The binder covers a patch of the DSBA-like thioredoxin domain-containing protein from Sphingomonadales where a largely hydrophobic helix face meets neighboring loops. All structures and effects described here come from computation and interface scoring, not from experiment.

Target sequence: MMPALPPCCAFHHIVSGNRAMVPTDVPPDQADVAPRKAFSRRDFAVLTGLAGVGWLGSWVLRESAPLAQDMSSNGRAQTAADQRTSRSAGNPDGSVTIVAFNDFLCPICKVTAHVLAAAVKHDGDVRIEYRDLAFFGPMAERAALVGLAMDRQSLYPAYHDRTMAMHIPLNETVLRDIGYDIGADWEQATKDLKDRRQAFLSRLHQDANLAFGLGIRGTPAFLVESLLAIGRKTEDEFLGIFAKARDLARVAK

Starting minibinder, 64 residues: MKFNEEVVKNMSKEKLEKLKEYFEKNPDGGVLDPKLFEELTDEELINAMMHPDEFYKEILKRLK

Here is the predicted structure of the unmutated complex.
Amino acid sequence: MMPALPPCCAFHHIVSGNRAMVPTDVPPDQADVAPRKAFSRRDFAVLTGLAGVGWLGSWVLRESAPLAQDMSSNGRAQTAADQRTSRSAGNPDGSVTIVAFNDFLCPICKVTAHVLAAAVKHDGDVRIEYRDLAFFGPMAERAALVGLAMDRQSLYPAYHDRTMAMHIPLNETVLRDIGYDIGADWEQATKDLKDRRQAFLSRLHQDANLAFGLGIRGTPAFLVESLLAIGRKTEDEFLGIFAKARDLARVAK
Amino acid sequence: MKFNEEVVKNMSKEKLEKLKEYFEKNPDGGVLDPKLFEELTDEELINAMMHPDEFYKEILKRLK
């Protein structure tokens, strides 16, 4: 019996309408704009004169810049952070897990993956768990399926790094050549892609459903323990989110 | 996604010269240059990587 078709078809519509820069679904953009605009000479004078202590106290009591939304009330966030797979990198025993939702065709994902790798290396105590999405359409789905085939040969981290380092566009020839370059048995990968197709699609469906349940509408997205961060991040922003996740865990004990 | 030529028109000449050199060294695509591409905004990245031929043509128009 075929499993029910996953929301992956709906994600194709989301990708065409929700490029990685769909900021209306992500609150971090509001914080970046408000402080700088709020400090015009006229705005500062008004705020200081009316309720400066109260307003400034509220502003000061805001946690760090809204780089991430706390998802601790969402059971899917805890399940995702706890799930360990072979599609992982960084420190396998890291005190912080970052679940990276990427699309192999997403230009912003490719640049951000390089930055994340640097942040994880700098921190030293972070484990990365990858979830591959197909927002960019059929070739993104194909690249994700090939990733699962590479995982069966213990080559997913090499495949991920090489594919994310490649300039777009990806196609069947590029994916095969990456497979050869990382030492894959491409004949076996082709066989697995045929013979295990339904299992591979089920995994992509599970990862897409997790993303949807977390409110993810575009890539890249990152779940750092219970903190959901949407879109491009700098190295310092990643390091700040890792520190906040540790602080929240320390307080929650 | 459609190419947006206004993105190229709003870029600095310095960025355009760097991207011109990158595309000329990599006419069929290649390895991402992380230092160069990290300097680009999200819109610049999307247009450069999703529409490289149109992007390059617009660079040439801007630089003459």

At the outset, binder Gly30 and Leu32 form backbone hydrogen bonds with target His167 and Ala165, while the binder's third and fourth helices cover target residues including Pro107, Ile108 and Val111. Every swap is made in the binder, and residues numbered above 100 always belong to the target. Each trial is compared with the parent, the best design so far.

Q: What happens on changing leucine 40 to glutamine, in a loop whose backbone hydrogen-bonds to target Arg232?

A: The swap is predicted to be very harmful and is dropped. No reliable binding pose emerges. Glutamine can offer the same backbone bond, so the contacts do not explain the loss.

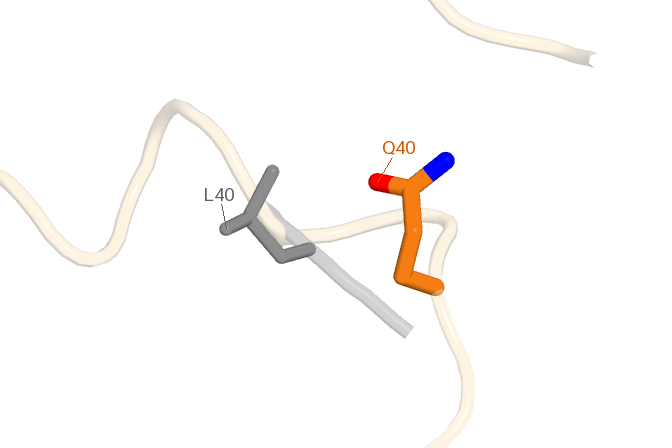
Leucine 40 to glutamine, overlaid on the parent's pose, with the old side chain gray and the new one orange; target residues, blue in close-ups, are too distant to appear here. The close-ups each come from a single predicted structure, whose polar contacts are dashed; the description keeps to bonds found in a majority of the models.

Q: Leu45, in helix 4, rests against target Val111. How does leucine 45 to glycine fare?

A: It gives a far poorer predicted binder, so leucine stays. The variant cannot be placed with confidence. Glycine probably both empties a hydrophobic contact and loosens the helix.

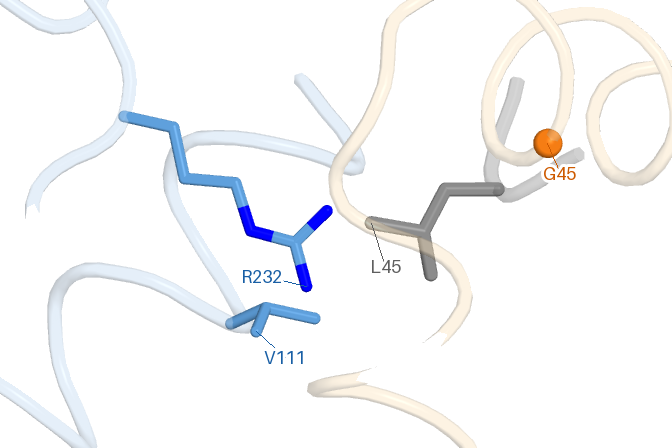
Leucine 45 to glycine, overlaid on the parent's pose beside target Val111 and Arg232.

Q: What about methionine 1 to leucine, proline 34 to glutamine and threonine 41 to tryptophan together? Pro34, in helix 3, meets target His114, Thr41 grazes Arg232, and Met1 has no lasting contact.

A: The trio is far inferior by the score and is discarded. Its pose is uncertain, and no single swap can be blamed.

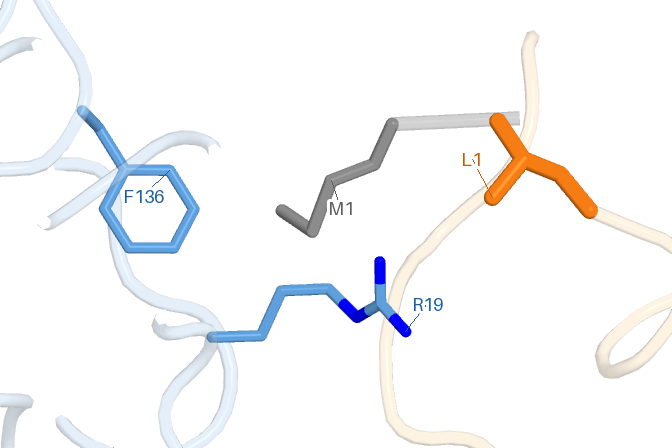
Methionine 1 to leucine, overlaid on the parent's pose with target Arg19 and Phe136.

Q: What follows from valine 31 to glutamate with glutamate 38 to aspartate? Loop residue Val31 brushes target Ala165. Glu38, in helix 3, lies against Val111 and Val115, its backbone bonded to Arg232.

A: The pair is predicted to be helpful and is carried forward. Glu31 lightly contacts Arg162, Ala165 and Met166. Asp38 keeps the backbone bond but trades the valines for packing and a hydrogen bond with His114, while binder Leu32 leaves Val111. The new hydrogen bond or an acid near Arg162 could be responsible; the trial cannot separate them.

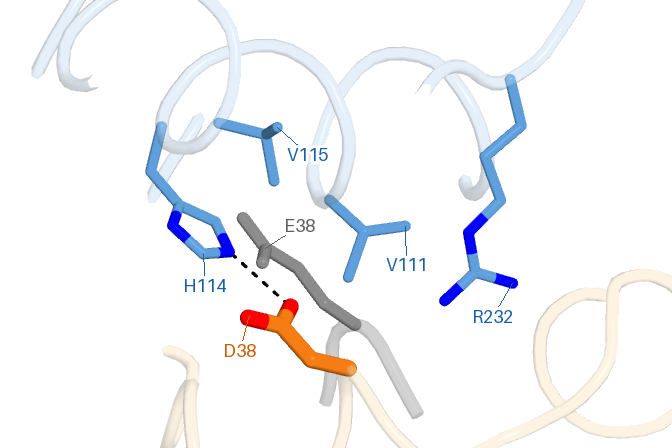
Glutamate 38 to aspartate, with target Val111, His114, Val115 and Arg232.

Q: How do tyrosine 22 to phenylalanine and isoleucine 46 to phenylalanine fare? Tyr22, in helix 2, touches and hydrogen-bonds to target His167. Ile46, in helix 4, just reaches Pro107 and Ile108.

A: They are predicted to be harmless but bring no clear gain, so the parent stands. In a shifted pose, Phe46 settles against Pro107 and Phe136, and binder Pro52 meets Pro169. Phe22 still touches His167, without the hydrogen bond. Added packing may offset that loss.

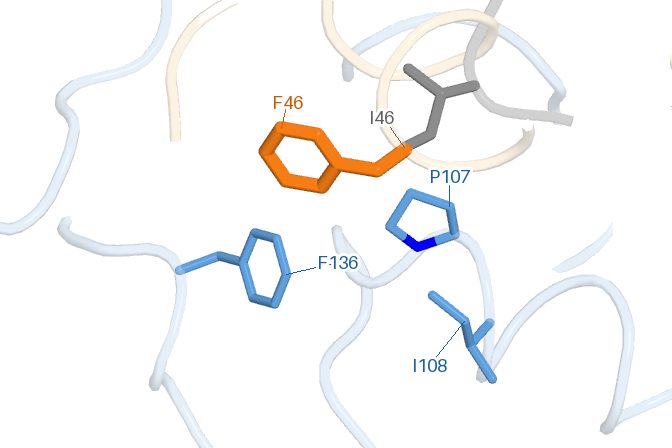
Isoleucine 46 to phenylalanine, with target Pro107, Ile108 and Phe136.

Q: What of phenylalanine 3 to tryptophan, leucine 32 to proline and histidine 51 to phenylalanine? Of these loop residues, only Leu32 steadily contacts the target, at Lys110, Ala165 and His167.

A: The set is predicted to destabilize the complex greatly and is dropped. No dependable pose is found. Proline lacks a backbone amide hydrogen and might disrupt the pairing with Ala165, though the other swaps may contribute.

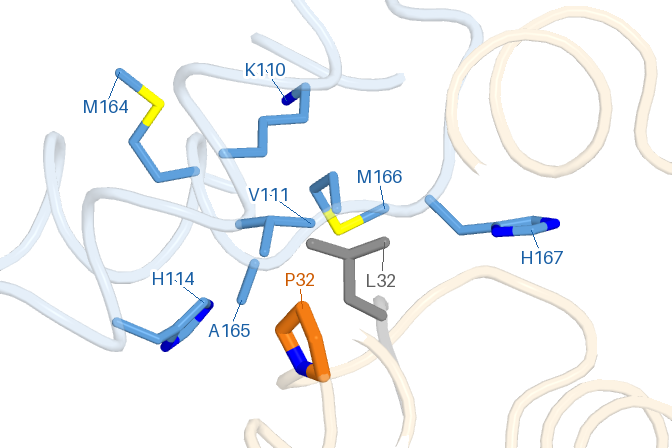
Leucine 32 to proline, with target residues including Lys110, Ala165 and His167.

Q: What comes of methionine 1 to phenylalanine plus methionine 49 to lysine? Met1 skims target Thr24, and Met49, in helix 4, lies against Pro107, Lys110 and His167.

A: This is a much poorer predicted binder, and both methionines stay. Its placement is unresolved. A positive charge beside Lys110 is a plausible cause, but is not tested alone.

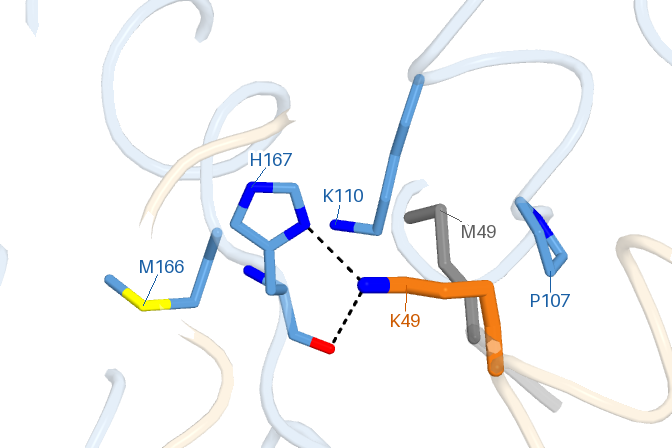
Methionine 49 to lysine, with target Pro107, Lys110, Met166 and His167.

Q: Glu31 lightly touches target Arg162, Ala165 and Met166, and Leu45 sits against Ile108 and Val111. What do glutamate 31 to leucine and leucine 45 to phenylalanine do?

A: Together they are predicted to be very harmful, and neither is kept. There is no trustworthy pose to inspect. The ring may crowd the target helix, or losing the acid may matter.

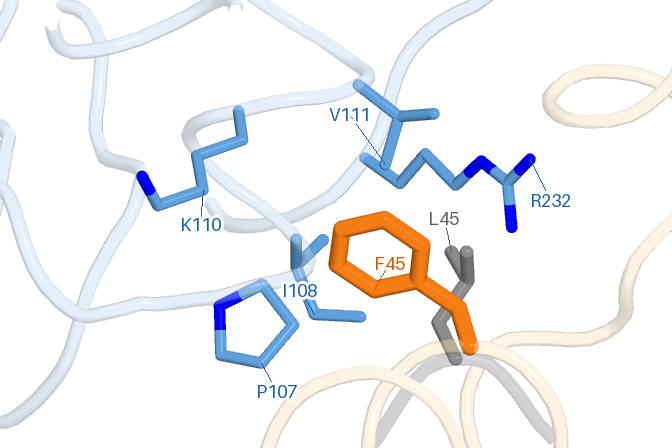
Leucine 45 to phenylalanine, overlaid on the parent's pose near target Ile108 and Val111.

Q: What if tyrosine 22 to phenylalanine and isoleucine 46 to phenylalanine are joined by leucine 32 to phenylalanine? Tyr22 bonds to target His167, Ile46 grazes Pro107 and Ile108, and Leu32 contacts Lys110, Ala165 and His167.

A: The variant is superior by the score and becomes the parent. Phe32 keeps leucine's contacts and backbone bond and adds Val111 and His114. Phe22, Phe46 and Pro52 pack as in the earlier double swap. The pose shifts, with binder Glu31 settling on Ala165 and Met49 leaving Lys110. Since the other two swaps were neutral together, Phe32 appears decisive in this background, probably by bridging the target's helix and loop.

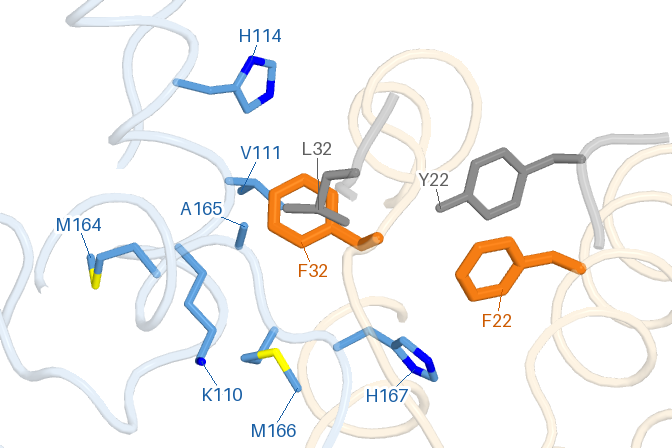
Leucine 32 to phenylalanine and tyrosine 22 to phenylalanine, near target Lys110, Val111, His114, Ala165 and His167.

Q: How about leucine 45 to tryptophan with lysine 57 to tyrosine? Leu45 contacts target Ile108 and Val111, while Lys57, in helix 5, has no consistent partner on the target.

A: By the score the pair is far inferior, and it is set aside. No convincing pose results. Tryptophan may be too bulky for leucine's place, although its effect is not isolated.

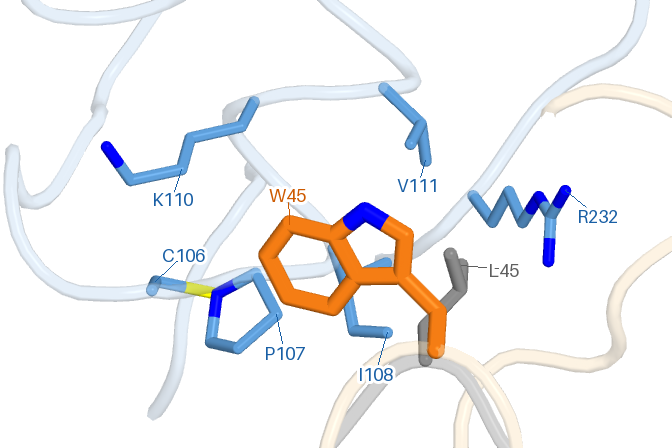
Leucine 45 to tryptophan, overlaid on the parent's pose near target Pro107, Ile108 and Val111.

Q: What results from phenylalanine 32 to asparagine and aspartate 53 to asparagine? Phe32 spans the target's helix and loop; Asp53, in helix 5, makes no stable contact.

A: A far poorer predicted binder results, so the parent remains. Asn32 holds Ala165 and hydrogen-bonds to His167, but loses Lys110, Val111 and His114. As the pose moves, binder Phe22, Glu31 and Pro52 lose packing, while Phe37 gains His167 and Met49 gains Lys110. A small polar group seemingly cannot replace the ring.

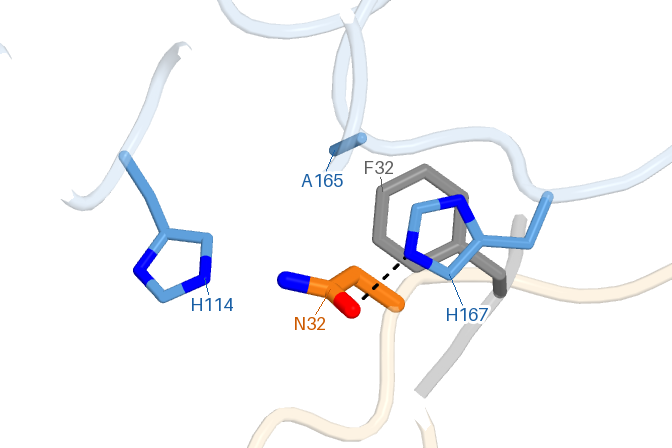
Phenylalanine 32 to asparagine, with the parent overlaid on the new pose beside target His114, Ala165 and His167.

Q: And phenylalanine 32 to histidine with aspartate 42 to tryptophan? Phe32 bridges the same surfaces, and Asp42, in helix 4, touches target Ile108 and forms a salt bridge with Arg232.

A: These swaps are predicted to destabilize the complex severely and are dropped. The binding mode is uncertain. Histidine is more polar than phenylalanine and tryptophan cannot form the salt bridge, so either could be at fault.

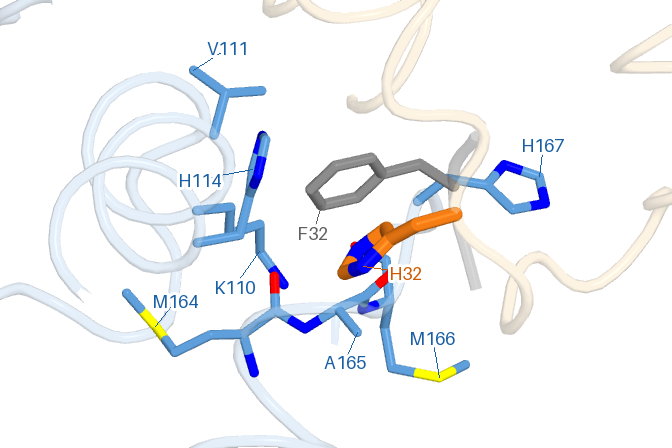
Phenylalanine 32 to histidine, overlaid on the parent's pose near target Val111, His114, Ala165 and His167.

Q: Gly30 and Phe32 pair with the backbone of target His167 and Ala165. What happens with glycine 30 to tyrosine and phenylalanine 32 to proline?

A: The combination is predicted to be highly harmful and is not kept. Both backbone pairings vanish, leaving Tyr30 against Met166 and Pro32 against Ala165 alone. In the altered pose, binder Glu31 loses its Ala165 contact and a salt bridge with Arg162. Binder Gly29 and Phe37 pick up His167, apparently too little to compensate.

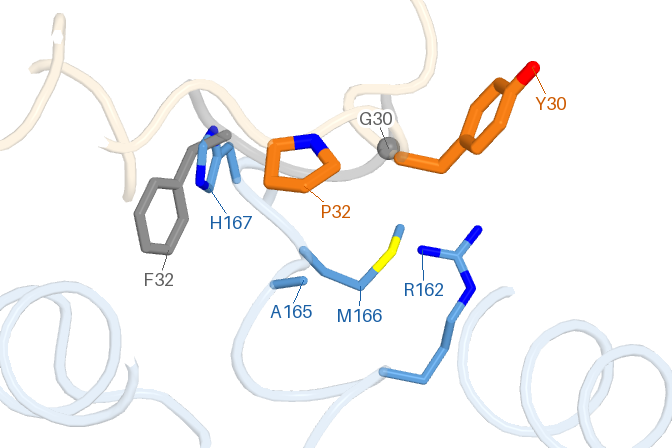
Glycine 30 to tyrosine and phenylalanine 32 to proline, with the parent overlaid on the new pose beside target Arg162, Ala165, Met166 and His167.

Q: What is the effect of phenylalanine 22 to alanine and proline 52 to serine? Phe22 leans on target His167, and Pro52, in helix 5, on Pro169.

A: The variant is much inferior by the score and is discarded. It has no well-defined pose. Both swaps remove nonpolar surface, which may weaken packing against this target loop.

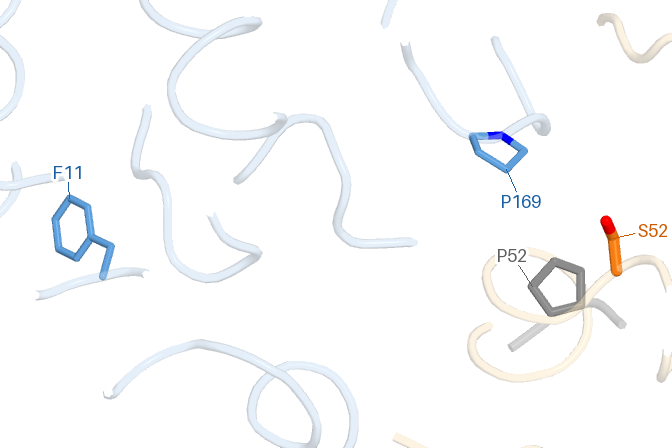
Proline 52 to serine, with target Phe11 and Pro169.

Q: Phe23, in helix 2, rests on target His167, which loop residue Asn26 only brushes. How do phenylalanine 23 to leucine and asparagine 26 to serine fare?

A: They make a much poorer predicted binder, leaving the parent unchanged. The pose is unreliable. His167 may favor an aromatic neighbor, but the two swaps are not separated.

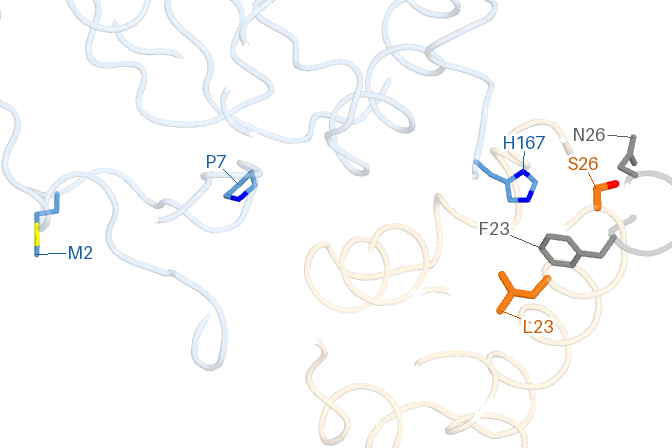
Phenylalanine 23 to leucine and asparagine 26 to serine, with target Met2, Pro7 and His167.

Q: What does arginine 62 to glutamate do, at a helix 5 position with no persistent target contact?

A: It is predicted to destabilize the complex strongly, so arginine stays. The binder cannot be placed reliably. Interface contacts offer no explanation, though reversing the charge might disturb the binder's own fold.

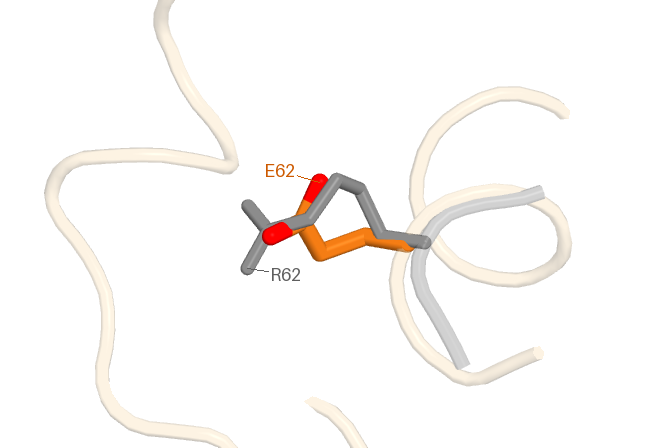
Arginine 62 to glutamate, overlaid on the parent's pose, with no target residue near enough to draw.

Q: What about phenylalanine 22 to leucine, glutamate 24 to valine and aspartate 42 to glutamine? Phe22 contacts target His167, Asp42 meets Ile108 and Arg232, and Glu24, in helix 2, has no regular contact.

A: The three are predicted to be very harmful together and are dropped. No credible pose appears. Losing the salt bridge or the aromatic ring could account for this.

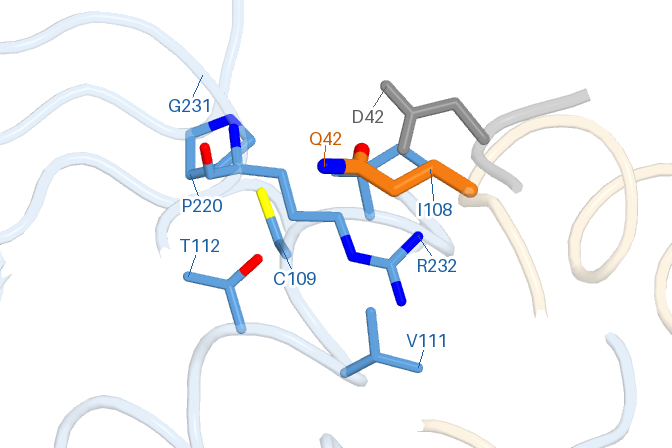
Aspartate 42 to glutamine, overlaid on the parent's pose near target Ile108, Val111 and Arg232.

Q: Asp38 hydrogen-bonds to target His114 and, through its backbone, to Arg232. What comes of aspartate 38 to leucine?

A: The swap is predicted to stabilize the complex and is kept. Leu38 gives up the His114 bond, retains the backbone bond and covers Val111 and Val115. The pose adjusts, bringing binder Phe37 onto His167 and Met49 onto Lys110. Leucine probably suits the two valines because it reaches them, as the original glutamate did, without bringing a charge.

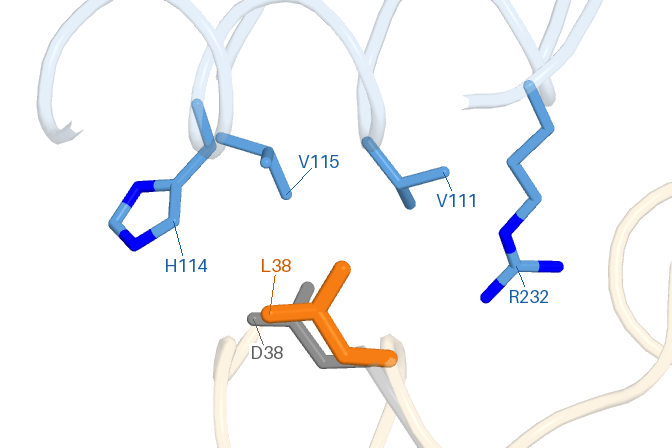
Aspartate 38 to leucine, with target Val111, His114, Val115 and Arg232.

This last variant is the best overall, a far better predicted binder than the start, with a confidently modelled interface. Its new residues are Phe22, Glu31, Phe32, Leu38 and Phe46.

Final sequence: MKFNEEVVKNMSKEKLEKLKEFFEKNPDGGEFDPKLFLELTDEELFNAMMHPDEFYKEILKRLK

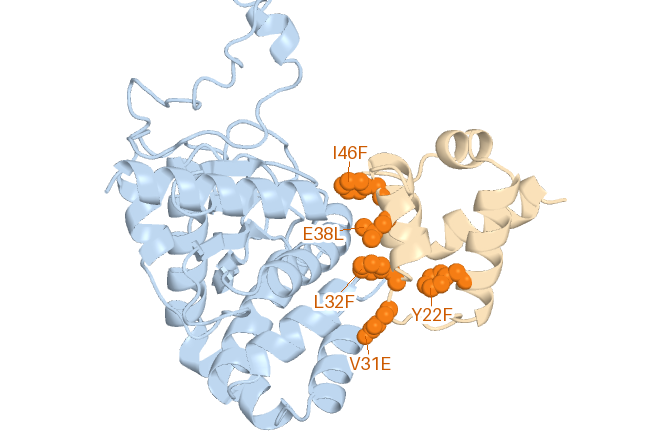
The whole final complex, with the target pale blue, the binder pale orange and side chains that differ from the start as orange spheres.

The predictions favor a binder that pairs its backbone with the target loop at Ala165 and His167 while covering the adjacent helix with nonpolar side chains. The clearest evidence supports phenylalanine at binder position 32, between loop and helix, and leucine at 38, over Val111 and Val115. Position 45 also favors leucine: glycine fares badly, as do both variants carrying an aromatic ring there.

Other preferences rest on modelled contacts or combined swaps. Binder Phe46, Met49 and Met50 supply hydrophobic cover around target Pro107, the rings of Phe22, Phe23 and Phe37 gather around His167, and Pro34 and Pro52 meet His114 and Pro169. Acids at 31 and 42 pair with target Arg162 and Arg232.

The predictions argue against proline or polar residues at 32, bulk at 30, a positive charge at 49 and loss of the acid at 42, though each comes only alongside other swaps. They also favor keeping binder Leu40 and Arg62, whose replacement is costly even though neither side chain shows a steady contact with the target.